Scientist: The target is a MerR family transcriptional regulator from Gammaproteobacteria.

Target sequence: MTKQQLSGLLLDDECYLTLNELCQACMTQTEWVIELVEEGILEPAGSEVDNWRFSGPSLSRARTVHHLQHDLGVNMAGAALALDLMEEIKLMRERLSMLERHY

Starting nanobody, numbered sequentially: EVQLVESGGGLVQPGGSLRLSCAASGFTISEYSMAWFRQAPGKEREFVAESTSAEYTFYGASVVGRFTMSRDDSKNTVYLQMNSLRAEDTAVYYCAAAKPPLFLDDYDYWGQGTLVTVSS

The structures and binding effects discussed here are all computed, and none is measured.

Scientist: How would you characterise the predicted impact of Y56F, Y59R and F103Y on the bound state?

Colleague: It is greatly destabilised, so we keep the starting design. There, the binder's CDR2 residues Tyr56 and Tyr59 meet the target's His66/His70 and Ala25/Met27 respectively, while Phe103 in CDR3 nestles among the target's Thr64, His67, Leu68, Leu72 and Met86. The variant has no reliable pose, and no single change can be blamed.

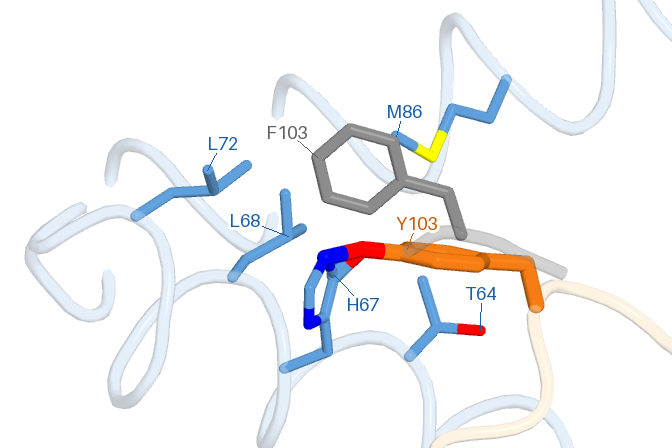
F103Y beside target Thr64, His67, Leu68, Leu72 and Met86, with the old side chain gray, the new one orange and target residues blue. In every panel, a dashed line is a polar contact in that particular model; the text follows the consensus of the predictions, so the two can differ.

Scientist: If F58L, L102K and D105N were the only differences from the running best, would predicted binding remain the same?

Colleague: No, it would fall sharply, with no dependable pose. The binder gives up Phe58's ring against target Cys26, Arg63 and His66, Leu102's hydrophobic contact with target His67, and Asp105's salt bridge to target Arg63. Any of these could matter.

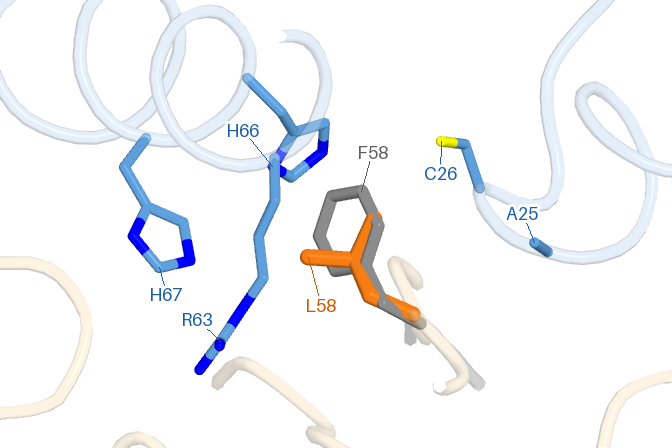
F58L with target Cys26, Arg63 and His66.

Scientist: Imagine a version that differs only by A54D. How would its predicted affinity compare?

Colleague: It would be roughly unchanged, and the change is not kept. Ala54 in CDR2 has no consistent contact, and aspartate only grazes the target's His66 and His70, probably too lightly to help.

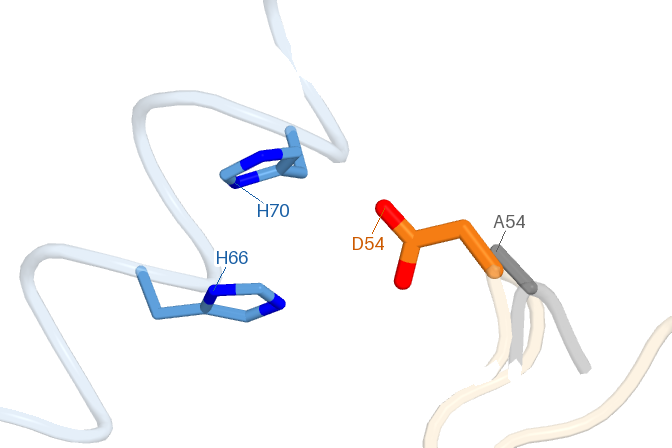
A54D with target His66 and His70.

Scientist: Is the P101Q, L102H and F103K variant predicted to bind more strongly or weakly than the running best?

Colleague: More weakly, in a shifted pose. Position 101 trades contact with target Leu72 for a backbone hydrogen bond to target Asp71. His102 loses leucine's backbone bonds and only brushes target His67, and Lys103 holds none of phenylalanine's contacts. Making this CDR3 stretch polar seems a poor match for a largely hydrophobic patch.

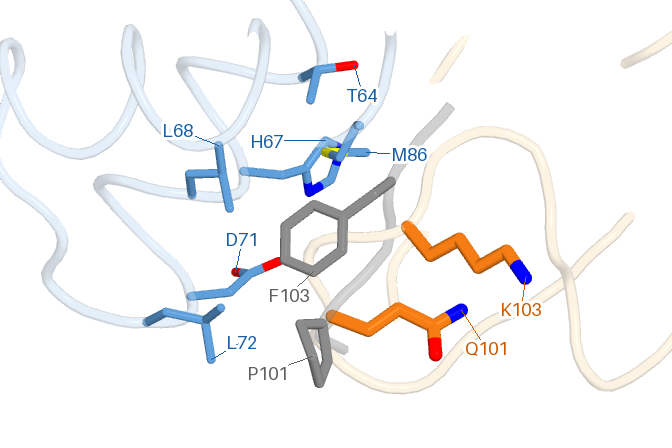
F103K and P101Q with target His67, Leu68, Asp71, Leu72 and Met86.

Scientist: What does P101R alone do to the modelled bound state?

Colleague: It destabilises it. Proline lies against the target's Leu72, whereas arginine ends up near the target's Arg63, where the two positive charges may repel. The binder shifts, and its Leu102 lets go of target His67.

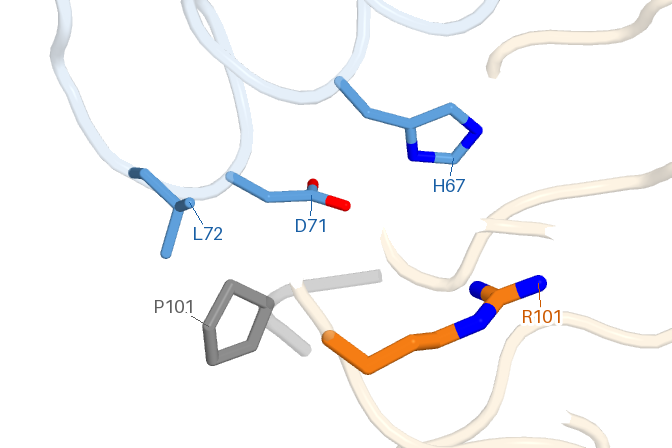
P101R with target His67, Asp71 and Leu72.

Scientist: With Y56A, A98G and L104P as the only differences, would predicted binding stay the same?

Colleague: Yes, about the same, so the running best stands. Ala56 keeps target His66 but loses His70, position 98 has no lasting contact either way, and Pro104 meets target Arg63 and Thr64 instead of Met86. Gains and losses elsewhere may cancel, but the tyrosine at 56 appears dispensable.

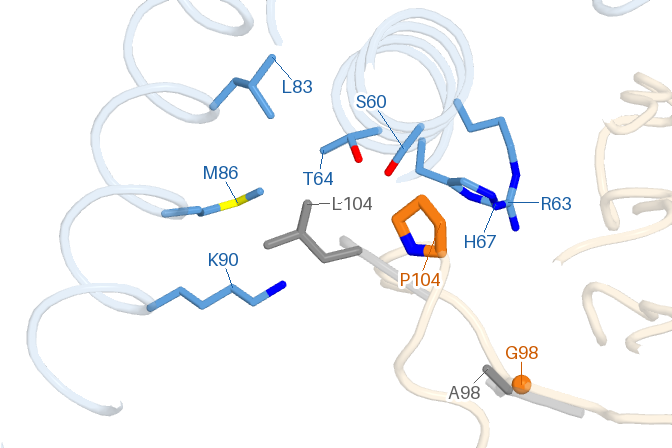
L104P and A98G with target Arg63, Thr64 and Met86.

Scientist: Imagine E50R, L102M and D105E together. How would the expected affinity compare?

Colleague: It would be far lower, with no credible pose. The binder's Glu50 and Asp105 both form salt bridges to target Arg63, and Glu50 also hydrogen-bonds to target His67. Reversing its charge is a plausible cause, though the changes at 102 and 105 could contribute.

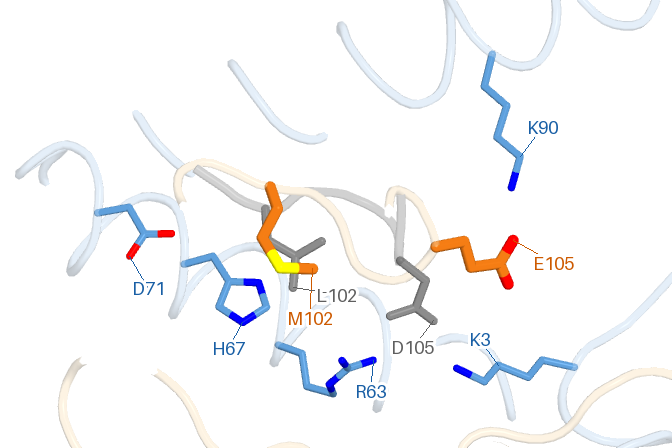
L102M and D105E laid onto the earlier design's pose, with target Arg63, His67 and Asp71.

Scientist: Is F58L by itself a stronger or weaker binder in the predictions?

Colleague: Much weaker. Leucine still reaches the target's Cys26 and His66 but loses Arg63. The pose moves, and the binder's framework Phe47 leaves target Leu59. A flat aromatic ring may fit between these target side chains better than a branched one.

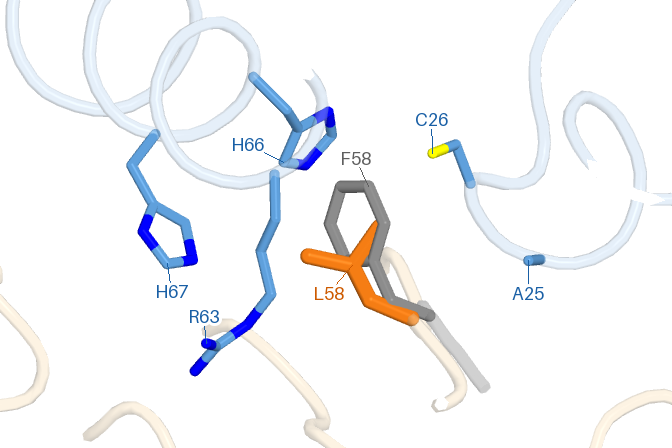
F58L with target Cys26, Arg63 and His66.

Scientist: How do Y56N, Y59M and Y107E affect the computed bound state?

Colleague: They destabilise it severely, leaving no trustworthy pose. Three binder tyrosines go at once, including Tyr59, which rests on target Met27, and CDR3's Tyr107, which hydrogen-bonds to target Arg63. Their effects cannot be separated.

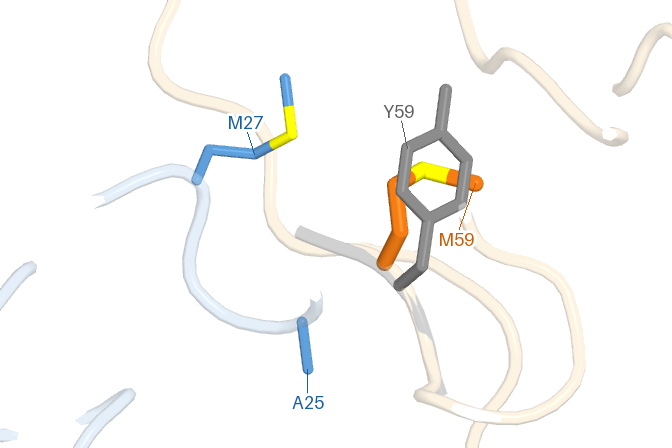
Y59M with target Ala25 and Met27.

Scientist: If only Y56F, Y59Q and P100H differed, would predicted binding remain the same?

Colleague: No, it would decrease. Phe56 keeps the target's His66 and His70, and His100 in CDR3 touches target Asp71 as proline does. Gln59 retains the backbone bond to target Ala25 but loses Met27. The pose shifts, pulling the binder's Phe47 off target Leu59 and Arg63, but which change drives this is unclear.

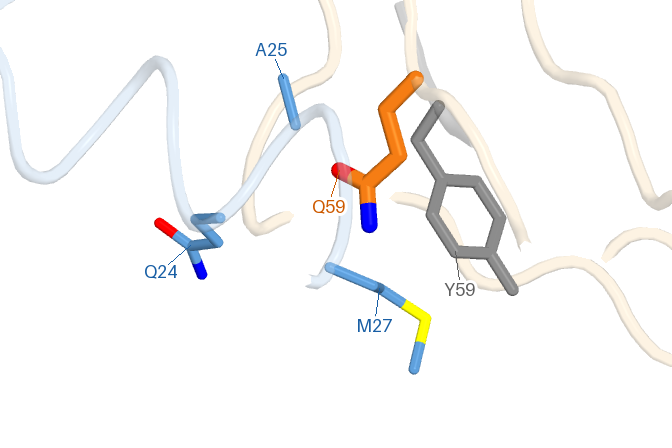
Y59Q with target Gln24, Ala25 and Met27.

Scientist: Picture a version with just P101T. How would its modelled affinity compare?

Colleague: It would be much lower. Threonine loses proline's contact with target Leu72 and finds no stable replacement, and in the shifted pose the binder's Leu102 again releases target His67. Since arginine also costs binding here, I infer that proline's rigid ring helps shape CDR3.

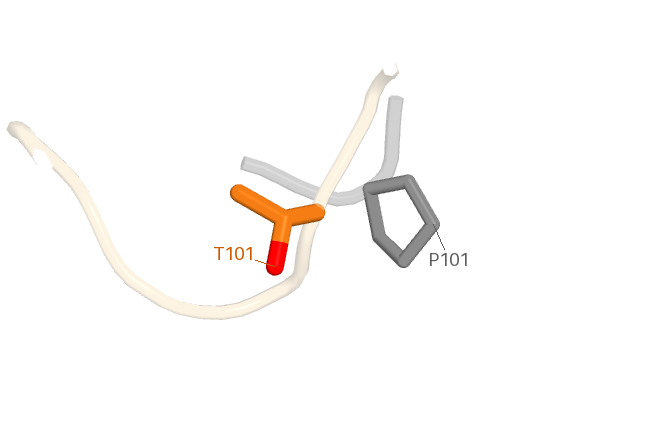
P101T, with the old binder laid onto the new pose and no target residue close enough to draw.

Scientist: Is the F58L, F103M and Y107F variant expected to be stronger or weaker?

Colleague: Far weaker, and its pose moves. Leu58 keeps phenylalanine's partners this time, but Met103 retains only target Met86, and Phe107 lacks the hydroxyl that bonds to target Arg63. F58L is very costly alone, so the other two changes are hard to judge.

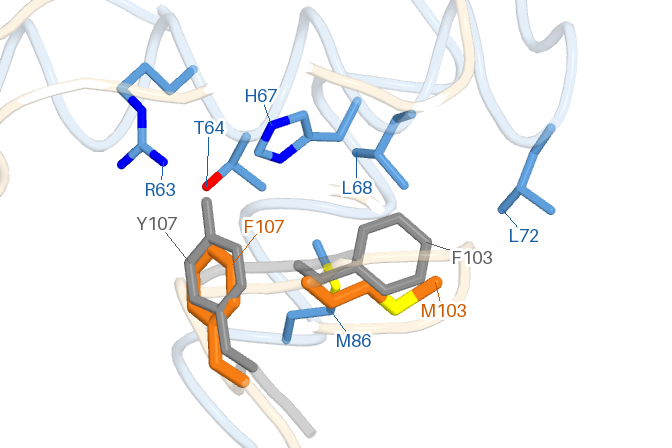
F103M and Y107F with target Arg63, His67, Leu68, Leu72 and Met86.

Scientist: What is the predicted impact of F58I on the bound state?

Colleague: It is strongly destabilised. Isoleucine touches the same target residues, Cys26, Arg63 and His66, so the local contacts do not explain it. The pose does shift, and the binder's Leu102 loses its backbone bond to target Asp71. As with leucine, hydrophobicity without the ring seems insufficient.

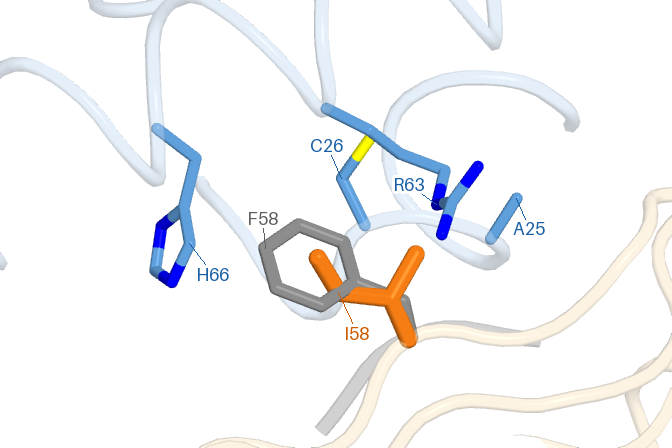
F58I with target Cys26, Arg63 and His66.

Scientist: If Y56H were the only difference, would predicted binding remain the same?

Colleague: No, it would increase, and this becomes the running best. Tyrosine lies against target His66 and His70. Histidine keeps His66, gives up His70, and gains contact with target Met27 and a hydrogen bond to the backbone of target Cys26. Its smaller, polar ring probably helps by offering that bond while still filling space.

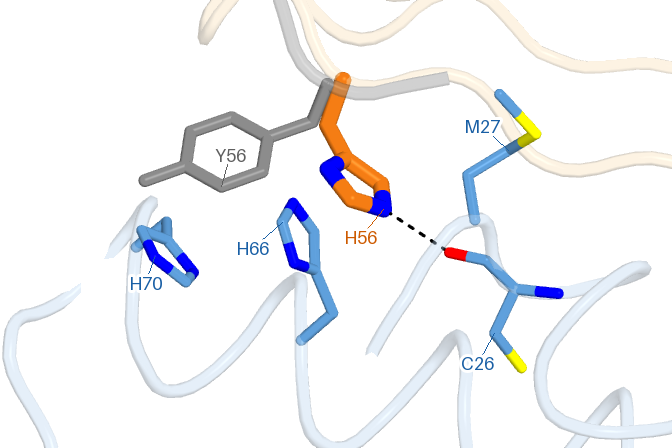
Y56H with target Cys26, Met27, His66 and His70.

Scientist: Imagine adding S53R, A54D and P100L to that design. How would the predicted affinity compare?

Colleague: It would be higher, so all three are carried forward. In CDR2, Ser53 only skims target Asp71, whereas Arg53 forms a salt bridge with it. Asp54 hydrogen-bonds to target His66 and touches His70, despite sitting near Asp71's like charge. Leu100 keeps Asp71 and adds target Leu72. The pose shifts, bringing the binder's Pro101 against target His67 with a backbone bond to Arg63. A54D alone is neutral in the starting design, but this step cannot apportion the credit.

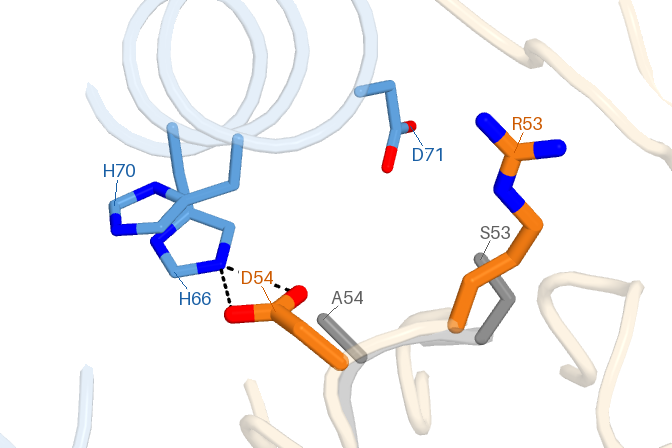
A54D and S53R with target His66, His70 and Asp71.

Scientist: Is the F103L variant a stronger or weaker binder than the running best, as modelled?

Colleague: Neither, it is about on par and is not kept. The binder's Phe103 now lies against target Met86, Glu87 and Lys90, and leucine retains only Met86. That hydrophobic contact may be what counts in this pose.

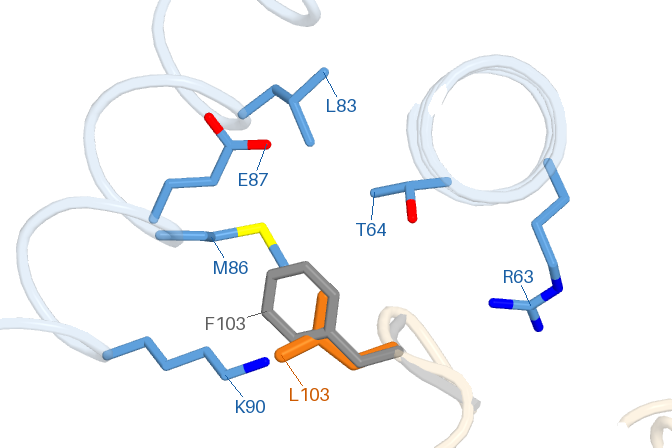
F103L with target Met86, Glu87 and Lys90.

Scientist: Which design is best overall?

Colleague: The one carrying S53R, A54D, Y56H and P100L. It has a confident modelled interface and is predicted to bind far better than the start.

Its sequence: EVQLVESGGGLVQPGGSLRLSCAASGFTISEYSMAWFRQAPGKEREFVAESTRDEHTFYGASVVGRFTMSRDDSKNTVYLQMNSLRAEDTAVYYCAAAKLPLFLDDYDYWGQGTLVTVSS

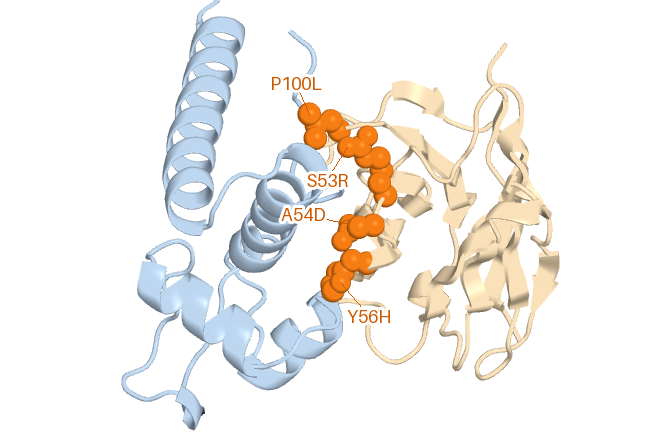
The whole final complex, with the target pale blue, the binder pale orange and side chains that differ from the start as orange spheres.

Scientist: So what does this target want from a binder?

Colleague: The predictions favor CDR2 and CDR3 gripping the helix that carries the target's Arg63, His66, His67 and Asp71. In CDR2, they favor phenylalanine at 58 and histidine at 56, which reaches the target's Cys26 backbone. The best design also pairs binder Glu50 with target Arg63, Arg53 with target Asp71 and Asp54 with target His66, while its Tyr59 holds target Ala25 and Met27.

In CDR3, they favor proline at 101 amid hydrophobic side chains: Leu100 against target Leu72, Leu102 against target Leu68 and Met86, and phenylalanine or leucine at 103 against Met86. The binder's Asp105 ends up paired with target Lys90.

They argue against leucine or isoleucine at 58 and against replacing Pro101. Less certainly, since the evidence comes from combined changes, they disfavor a positive charge at 50, polar side chains at 102 and 103, and losing Tyr59.